The target is a bacterial YopX protein domain-containing protein.

Target sequence: MNIDDFNNNILANRWKERYANQPNDIKKKLDTFENSDYQLHIIKRKRIYPSVGDIFQLNPKDNICFYGIVVNTHINNINGDDLLVIMIFHNEVEIQDCVQRGIKEKDLLIPPQIVGKEYWTRGYFYNIGRFDGIMNVNNYGFYRIGKGKFVDEYGNVLNCEPELLGCSGVVTITGIAYQITQELIIRKII

Starting binder: MELTEKVKEIIYKYEGYIARYSEEEIKKDLRKLSIEELKQLLYAVQYSLGYLAMITKKVIKEKQ

All structures and binding outcomes here are computed predictions, and none has been measured.

## Candidate 1

Q: What happens to binding when the binder takes the swaps Gly16 to Thr, Gln46 to Ser and Leu49 to Trp?

A: It likely goes down, so the starting binder remains the reference, the best design so far. Trp49 keeps leucine's contacts with target Ile145 and Cys167 and adds a hydrogen bond to the Ser168 backbone, while Ser46's backbone bonds to target Gln182. Thr16, however, loses glycine's backbone hydrogen bond with target Val170. That loss may outweigh the gains, though the swaps' effects cannot be separated.

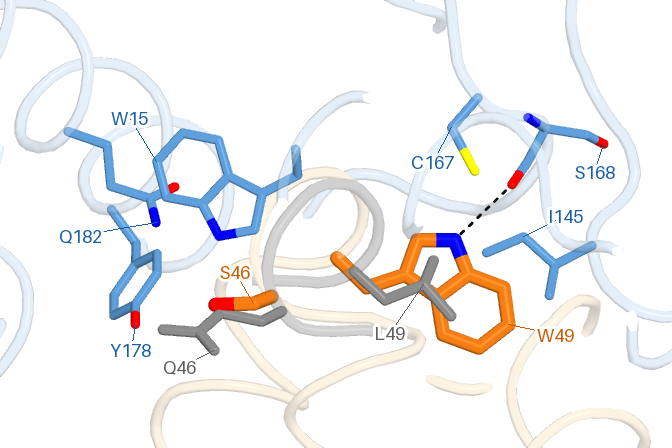
Leu49 to Trp and Gln46 to Ser near target Ile145, Cys167 and Gln182, with old side chains gray, new ones orange and target residues blue. These views use one predicted model apiece and draw its polar contacts as dashes; a bond that most other predictions lack is treated as absent in the text.

## Candidate 2

Q: Suppose Leu3 to Tyr and Glu15 to Thr are introduced into the binder. What happens to its binding?

A: It probably weakens sharply, and no reliable complex emerges. In the reference, Leu3 rests against target Phe6, and Glu15 hydrogen-bonds to the backbone of target Ile145 and Gly146. Threonine may be too short to make those bonds.

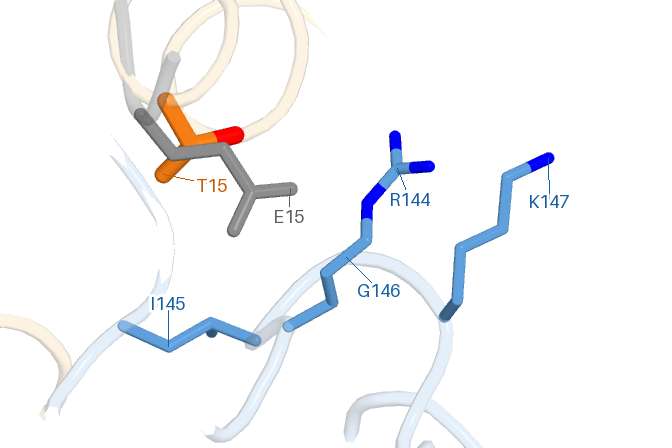
Glu15 to Thr, overlaid on the reference pose, near target Ile145 and Gly146.

## Candidate 3

Q: Is the binder worse than the reference after Glu15 to Val and Tyr43 to Gln?

A: Yes, it is predicted to bind far worse, with its placement uncertain. Valine's side chain cannot form Glu15's hydrogen bonds. Glutamine may also be a poor substitute for Tyr43, which lies against target Ala12 and Lys16 and hydrogen-bonds to Asn13.

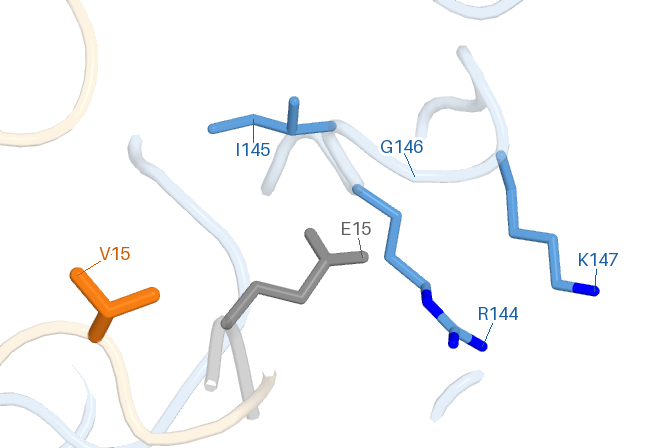
Glu15 to Val, overlaid on the reference pose, near target Ile145 and Gly146.

## Candidate 4

Q: The claim is that Ala19 to Asn, Arg20 to Gln and Leu49 to Tyr improve the binder. Agree or disagree?

A: Disagree; predicted binding is far worse, with no dependable structure. In the reference, Ala19 only grazes target Thr172, Arg20 bonds to the target's Asn79 backbone, and Leu49 meets target Ile145 and Cys167. Shortening the arginine or bringing a polar hydroxyl to that nonpolar patch could each hurt.

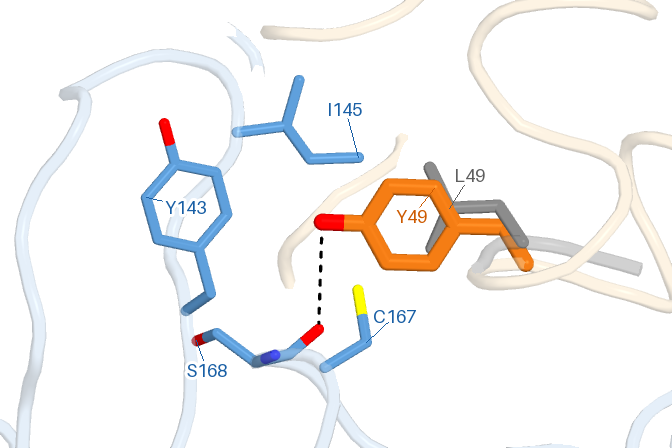
Leu49 to Tyr near target Tyr143, Ile145 and Cys167.

## Candidate 5

Q: What happens to binding with the binder swaps Arg20 to Ala, Gln46 to Ile and Tyr47 to Leu?

A: It likely falls steeply, and the binder cannot be placed with confidence. Gln46 makes little contact in the reference, but Tyr47 sits against target Trp15 and Pro111. Losing its broad ring is a plausible cost, as is losing Arg20's hydrogen bond.

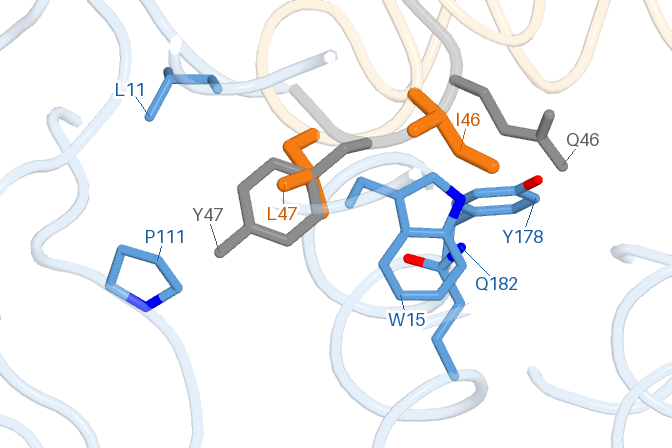
Tyr47 to Leu and Gln46 to Ile near target Trp15, Pro111 and Gln182.

## Candidate 6

Q: Suppose the binder receives Lys8 to Ala and Met54 to Ala. How does binding respond?

A: It likely improves, and this candidate becomes the reference. Ala8 keeps target Phe6 and adds Met1, while Ala54 keeps target Tyr38 and trades Asn35 and Thr174 for Tyr178. Elsewhere, binder Glu9 reaches target Met1 and binder Gln46 bonds to target Gln182, although binder Tyr43 loses target Ala12 and Asn13. Smaller side chains may let the helices settle closer, but neither swap can take the credit alone.

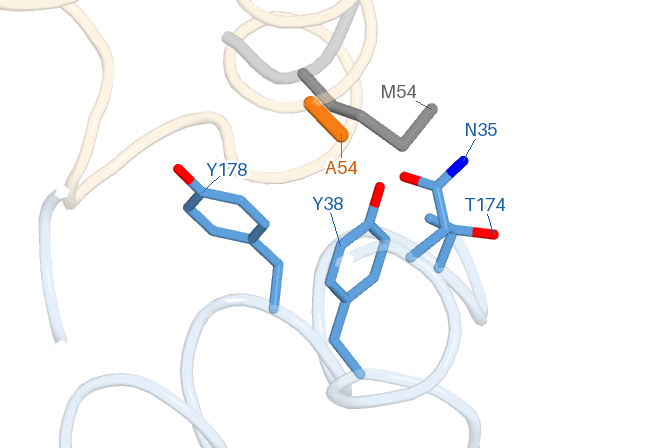
Met54 to Ala near target Asn35, Tyr38, Thr174 and Tyr178.

## Candidate 7

Q: Is the binder worse than the reference after Ile11 to Leu and Tyr17 to Thr?

A: Yes, its modelled binding is far worse. Leu11 keeps target Phe6 but loses Ile145, and Thr17 keeps target Asn79 but loses Val170. Isoleucine's branching and tyrosine's reach may each be needed to bridge these residues.

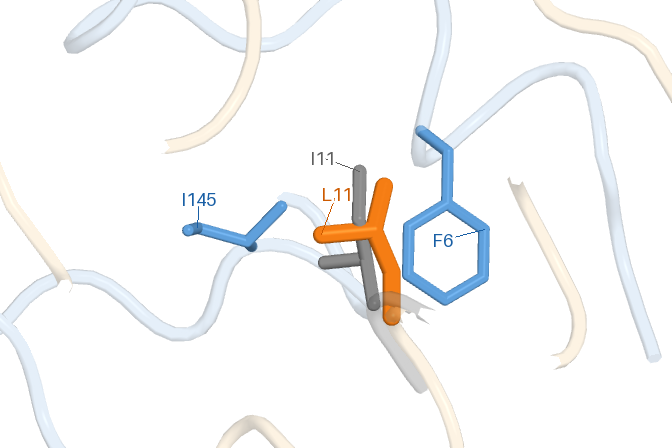
Ile11 to Leu near target Phe6 and Ile145.

## Candidate 8

Q: The claim is that a binder with Ala8 to Arg and Leu42 to Ala beats the reference. Agree or disagree?

A: Disagree; it is expected to bind far worse, and its position is unresolved. Arginine may be too bulky for Ala8's place against target Met1 and Phe6. Leu42 only brushes target Tyr178, though it could support the binder's own fold.

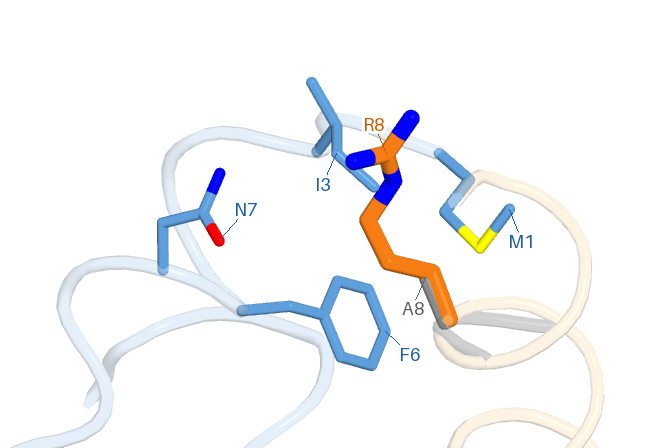
Ala8 to Arg, overlaid on the reference pose, near target Met1 and Phe6.

## Candidate 9

Q: What happens to binding when the binder carries Ala8 to Met and Tyr47 to Met?

A: It likely drops a long way. Met8 keeps target Phe6 and exchanges Met1 for Ile3, while Met47 retains target Trp15 but loses Pro111. Binder Tyr12 and Ser48 also part from target Phe6 and Leu11, respectively, suggesting a wider loosening that a regained Arg20 hydrogen bond does not offset.

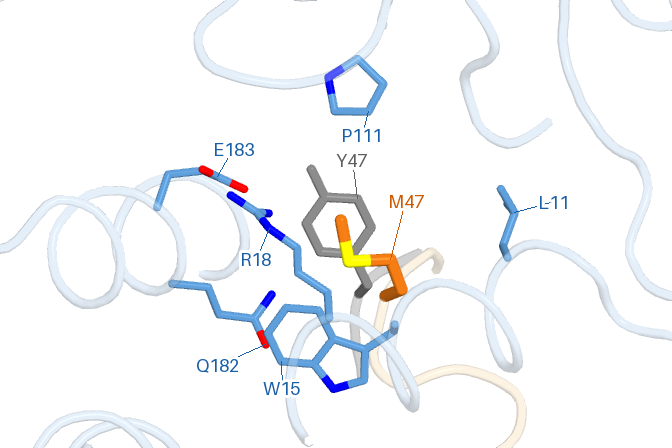
Tyr47 to Met near target Leu11, Trp15 and Pro111.

## Candidate 10

Q: Suppose Tyr51 to Glu and Ala54 to Met enter the binder. What becomes of its binding?

A: Probably little changes, and the reference stays. Glu51 keeps tyrosine's contact with target Thr174 and adds a hydrogen bond to Thr172. Met54 keeps target Tyr178 but trades Tyr38 for Asn35. Either both swaps are tolerated or their effects cancel.

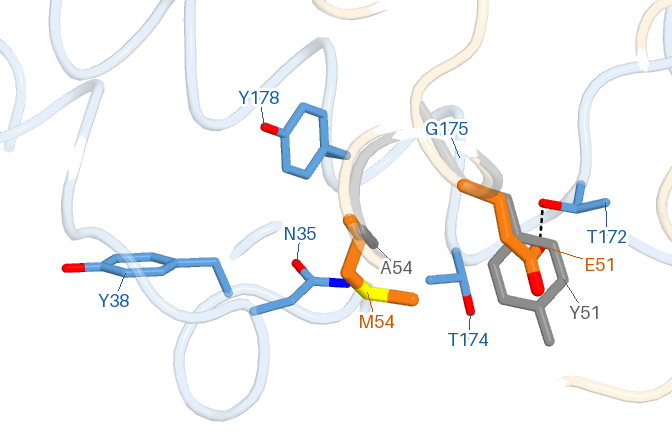
Ala54 to Met and Tyr51 to Glu near target Asn35, Thr172, Thr174 and Tyr178.

## Candidate 11

Q: Do Ala8 to Arg and Ala54 to Arg leave the binder worse than the reference?

A: Yes, computed binding is far worse, with no trustworthy bound arrangement. Ala8 faces target Met1 and Phe6, and Ala54 faces target Tyr38 and Tyr178, largely nonpolar surfaces that may resist bulky, charged groups. Arg8 also appears in candidate 8, making it a suspect, though it is not tested alone.

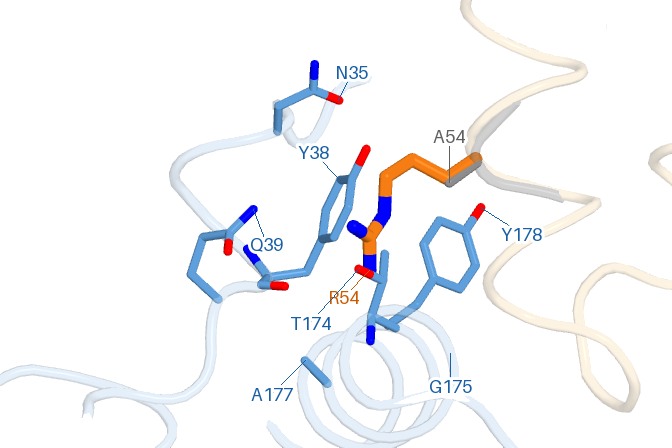
Ala54 to Arg, overlaid on the reference pose, near target Tyr38 and Tyr178.

## Candidate 12

Q: The claim is that Leu3 to Trp, Glu9 to Tyr and Tyr17 to Trp make a better binder. Agree or disagree?

A: Disagree; binding is predicted to be far worse, and the new contacts cannot be assigned. In the reference, Leu3 touches target Phe6, Glu9 touches target Met1, and Tyr17 spans target Asn79 and Val170. Every replacement is larger, so crowding is a reasonable guess.

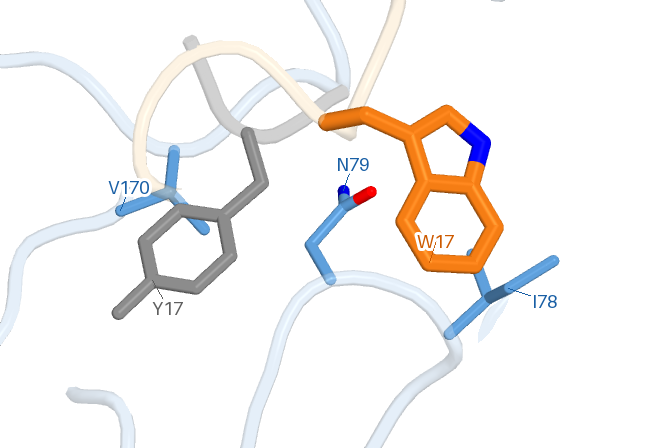
Tyr17 to Trp near target Ile78, Asn79 and Val170.

## Candidate 13

Q: What happens to binding with Glu2 to Asp and Ile18 to Val in the binder?

A: It likely goes down. Before and after, these positions only skim target Asn7 and Thr172, respectively, so their own contacts do not explain the result. Elsewhere, binder Tyr17 and Arg20 gain hydrogen bonds, while binder Tyr17, Gln46 and Ser48 lose interactions with target Asn79, Gln182 and Leu11, in that order.

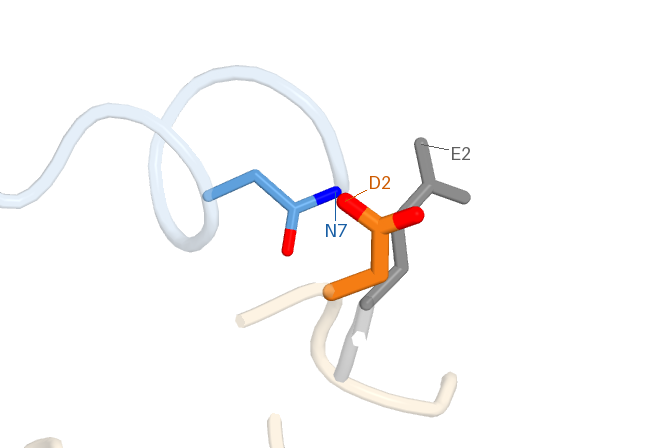
Glu2 to Asp beside target Asn7.

## Candidate 14

Q: Suppose the binder takes Glu5 to Arg and Lys57 to Arg. How does its binding fare?

A: It likely improves, and both swaps join the reference. Arg5 leans on target Met1, which glutamate hardly reaches. Arg57 preserves lysine's hydrogen bonds to target Tyr178 and the Leu30 backbone, and also lies against target Phe33 and bonds to its backbone. Arginine's length and multiple donors may suit these sites, although binder Gln46 loses its bond to target Gln182.

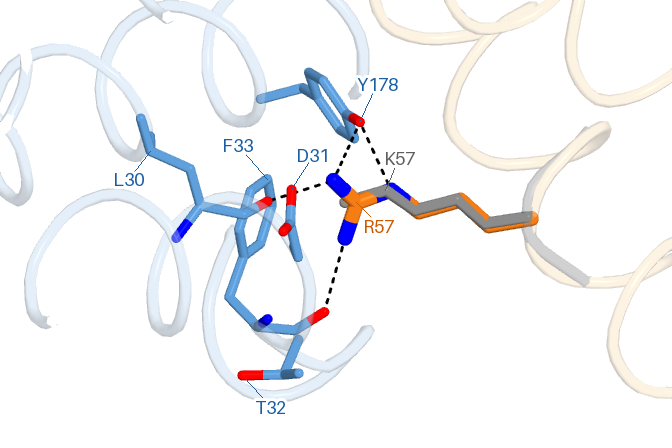
Lys57 to Arg near target Leu30, Phe33 and Tyr178.

## Candidate 15

Q: Is the binder worse than the reference after Leu3 to Val, Tyr12 to Trp and Tyr43 to Trp?

A: No, it is predicted to bind better and becomes the reference. Val3 keeps leucine's contacts with target Phe6 and Asn7. Trp12 adds target Gly146 to Met1 and Phe6, and Trp43 adds target Trp15 and Tyr19 to Lys16. The binder's own Met1 also gains a backbone hydrogen bond with target Asn7. The broader rings plausibly help by covering more surface, though no swap is isolated.

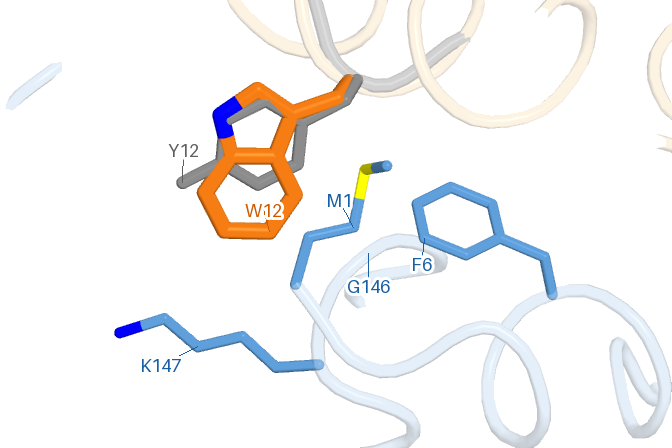
Tyr12 to Trp near target Met1, Phe6 and Gly146.

## Candidate 16

Q: The claim is that a binder with Trp12 to Lys and Glu15 to Pro outdoes the reference. Agree or disagree?

A: Disagree; expected binding is far worse, with no convincing complex. Lysine removes the ring covering target Met1, Phe6 and Gly146. Proline cannot make glutamate's bonds to the target's Ile145 and Gly146 backbone, and may also distort the binder's first helix.

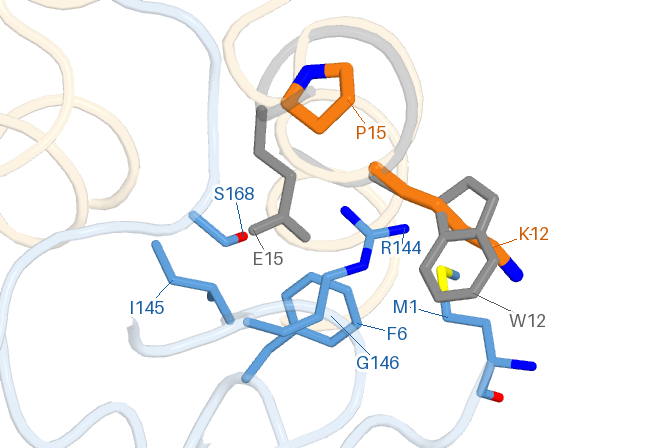
Glu15 to Pro and Trp12 to Lys, overlaid on the reference pose, near target Phe6, Ile145 and Gly146.

## Candidate 17

Q: What happens to binding when the binder has Tyr51 to Asn and Ala54 to Ile?

A: It likely goes down, and the reference stands. Asn51 gains a hydrogen bond to target Thr172 but loses Thr174, which binder Ile54 picks up alongside target Tyr38 and Tyr178. Binder Arg20 also gains hydrogen bonds, so the contacts offer no clear cause. Branched isoleucine may fit less easily than alanine or flexible methionine.

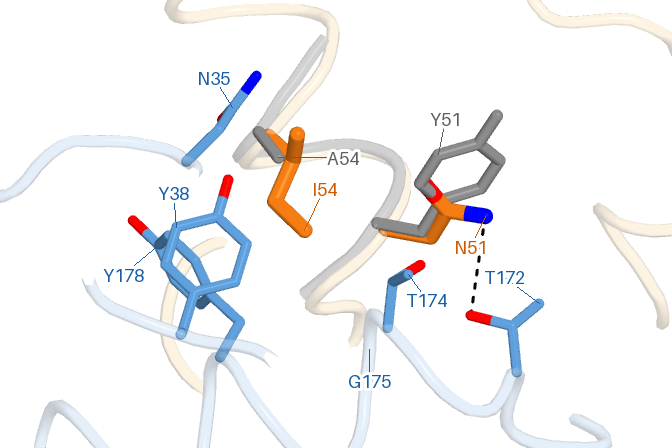
Ala54 to Ile and Tyr51 to Asn near target Tyr38, Thr172, Thr174 and Tyr178.

## What the predictions favor

Candidate 15 is the best design overall, predicted to bind far better than the start. It carries Leu3 to Val, Glu5 to Arg, Lys8 to Ala, Tyr12 to Trp, Tyr43 to Trp, Met54 to Ala and Lys57 to Arg.

Final binder: MEVTRKVAEIIWKYEGYIARYSEEEIKKDLRKLSIEELKQLLWAVQYSLGYLAAITRKVIKEKQ

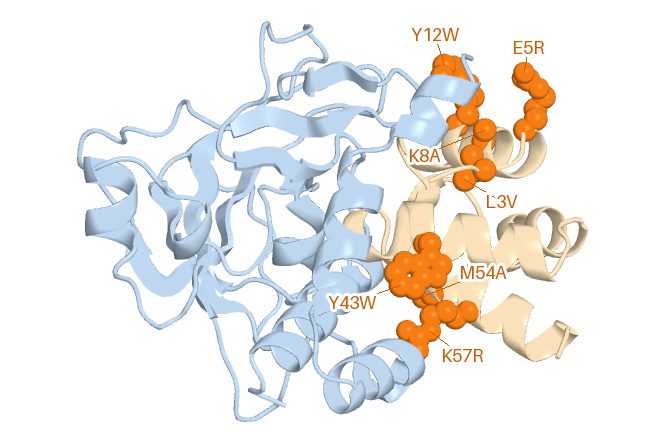
The final complex, with the target pale blue, the binder pale orange and side chains that differ from the start as orange spheres.

Because the swaps come in groups, each position's preference is an inference. Around target Met1, Phe6 and Ile145, the predictions favor a nonpolar binder face: a modest aliphatic residue at 3, alanine at 8, isoleucine at 11 and a broad ring at 12. They also favor keeping binder Glu15, which bonds to the target's Ile145 and Gly146 backbone, and binder Gly16 and Tyr17 against target Asn79 and Val170.

Further along, they favor aromatic rings at binder 43 and 47 around target Trp15, and leucine at 49 by target Cys167. Near target Tyr178, they favor alanine at 54, though methionine may be tolerated, and a long hydrogen-bond donor such as arginine at 57.

The predictions argue against replacing Glu15, removing the ring at 12, 17 or 47, or placing arginine or methionine at 8. Large rings at 3 and 49, and tryptophan at 17, likewise appear only in candidates with weaker predicted binding.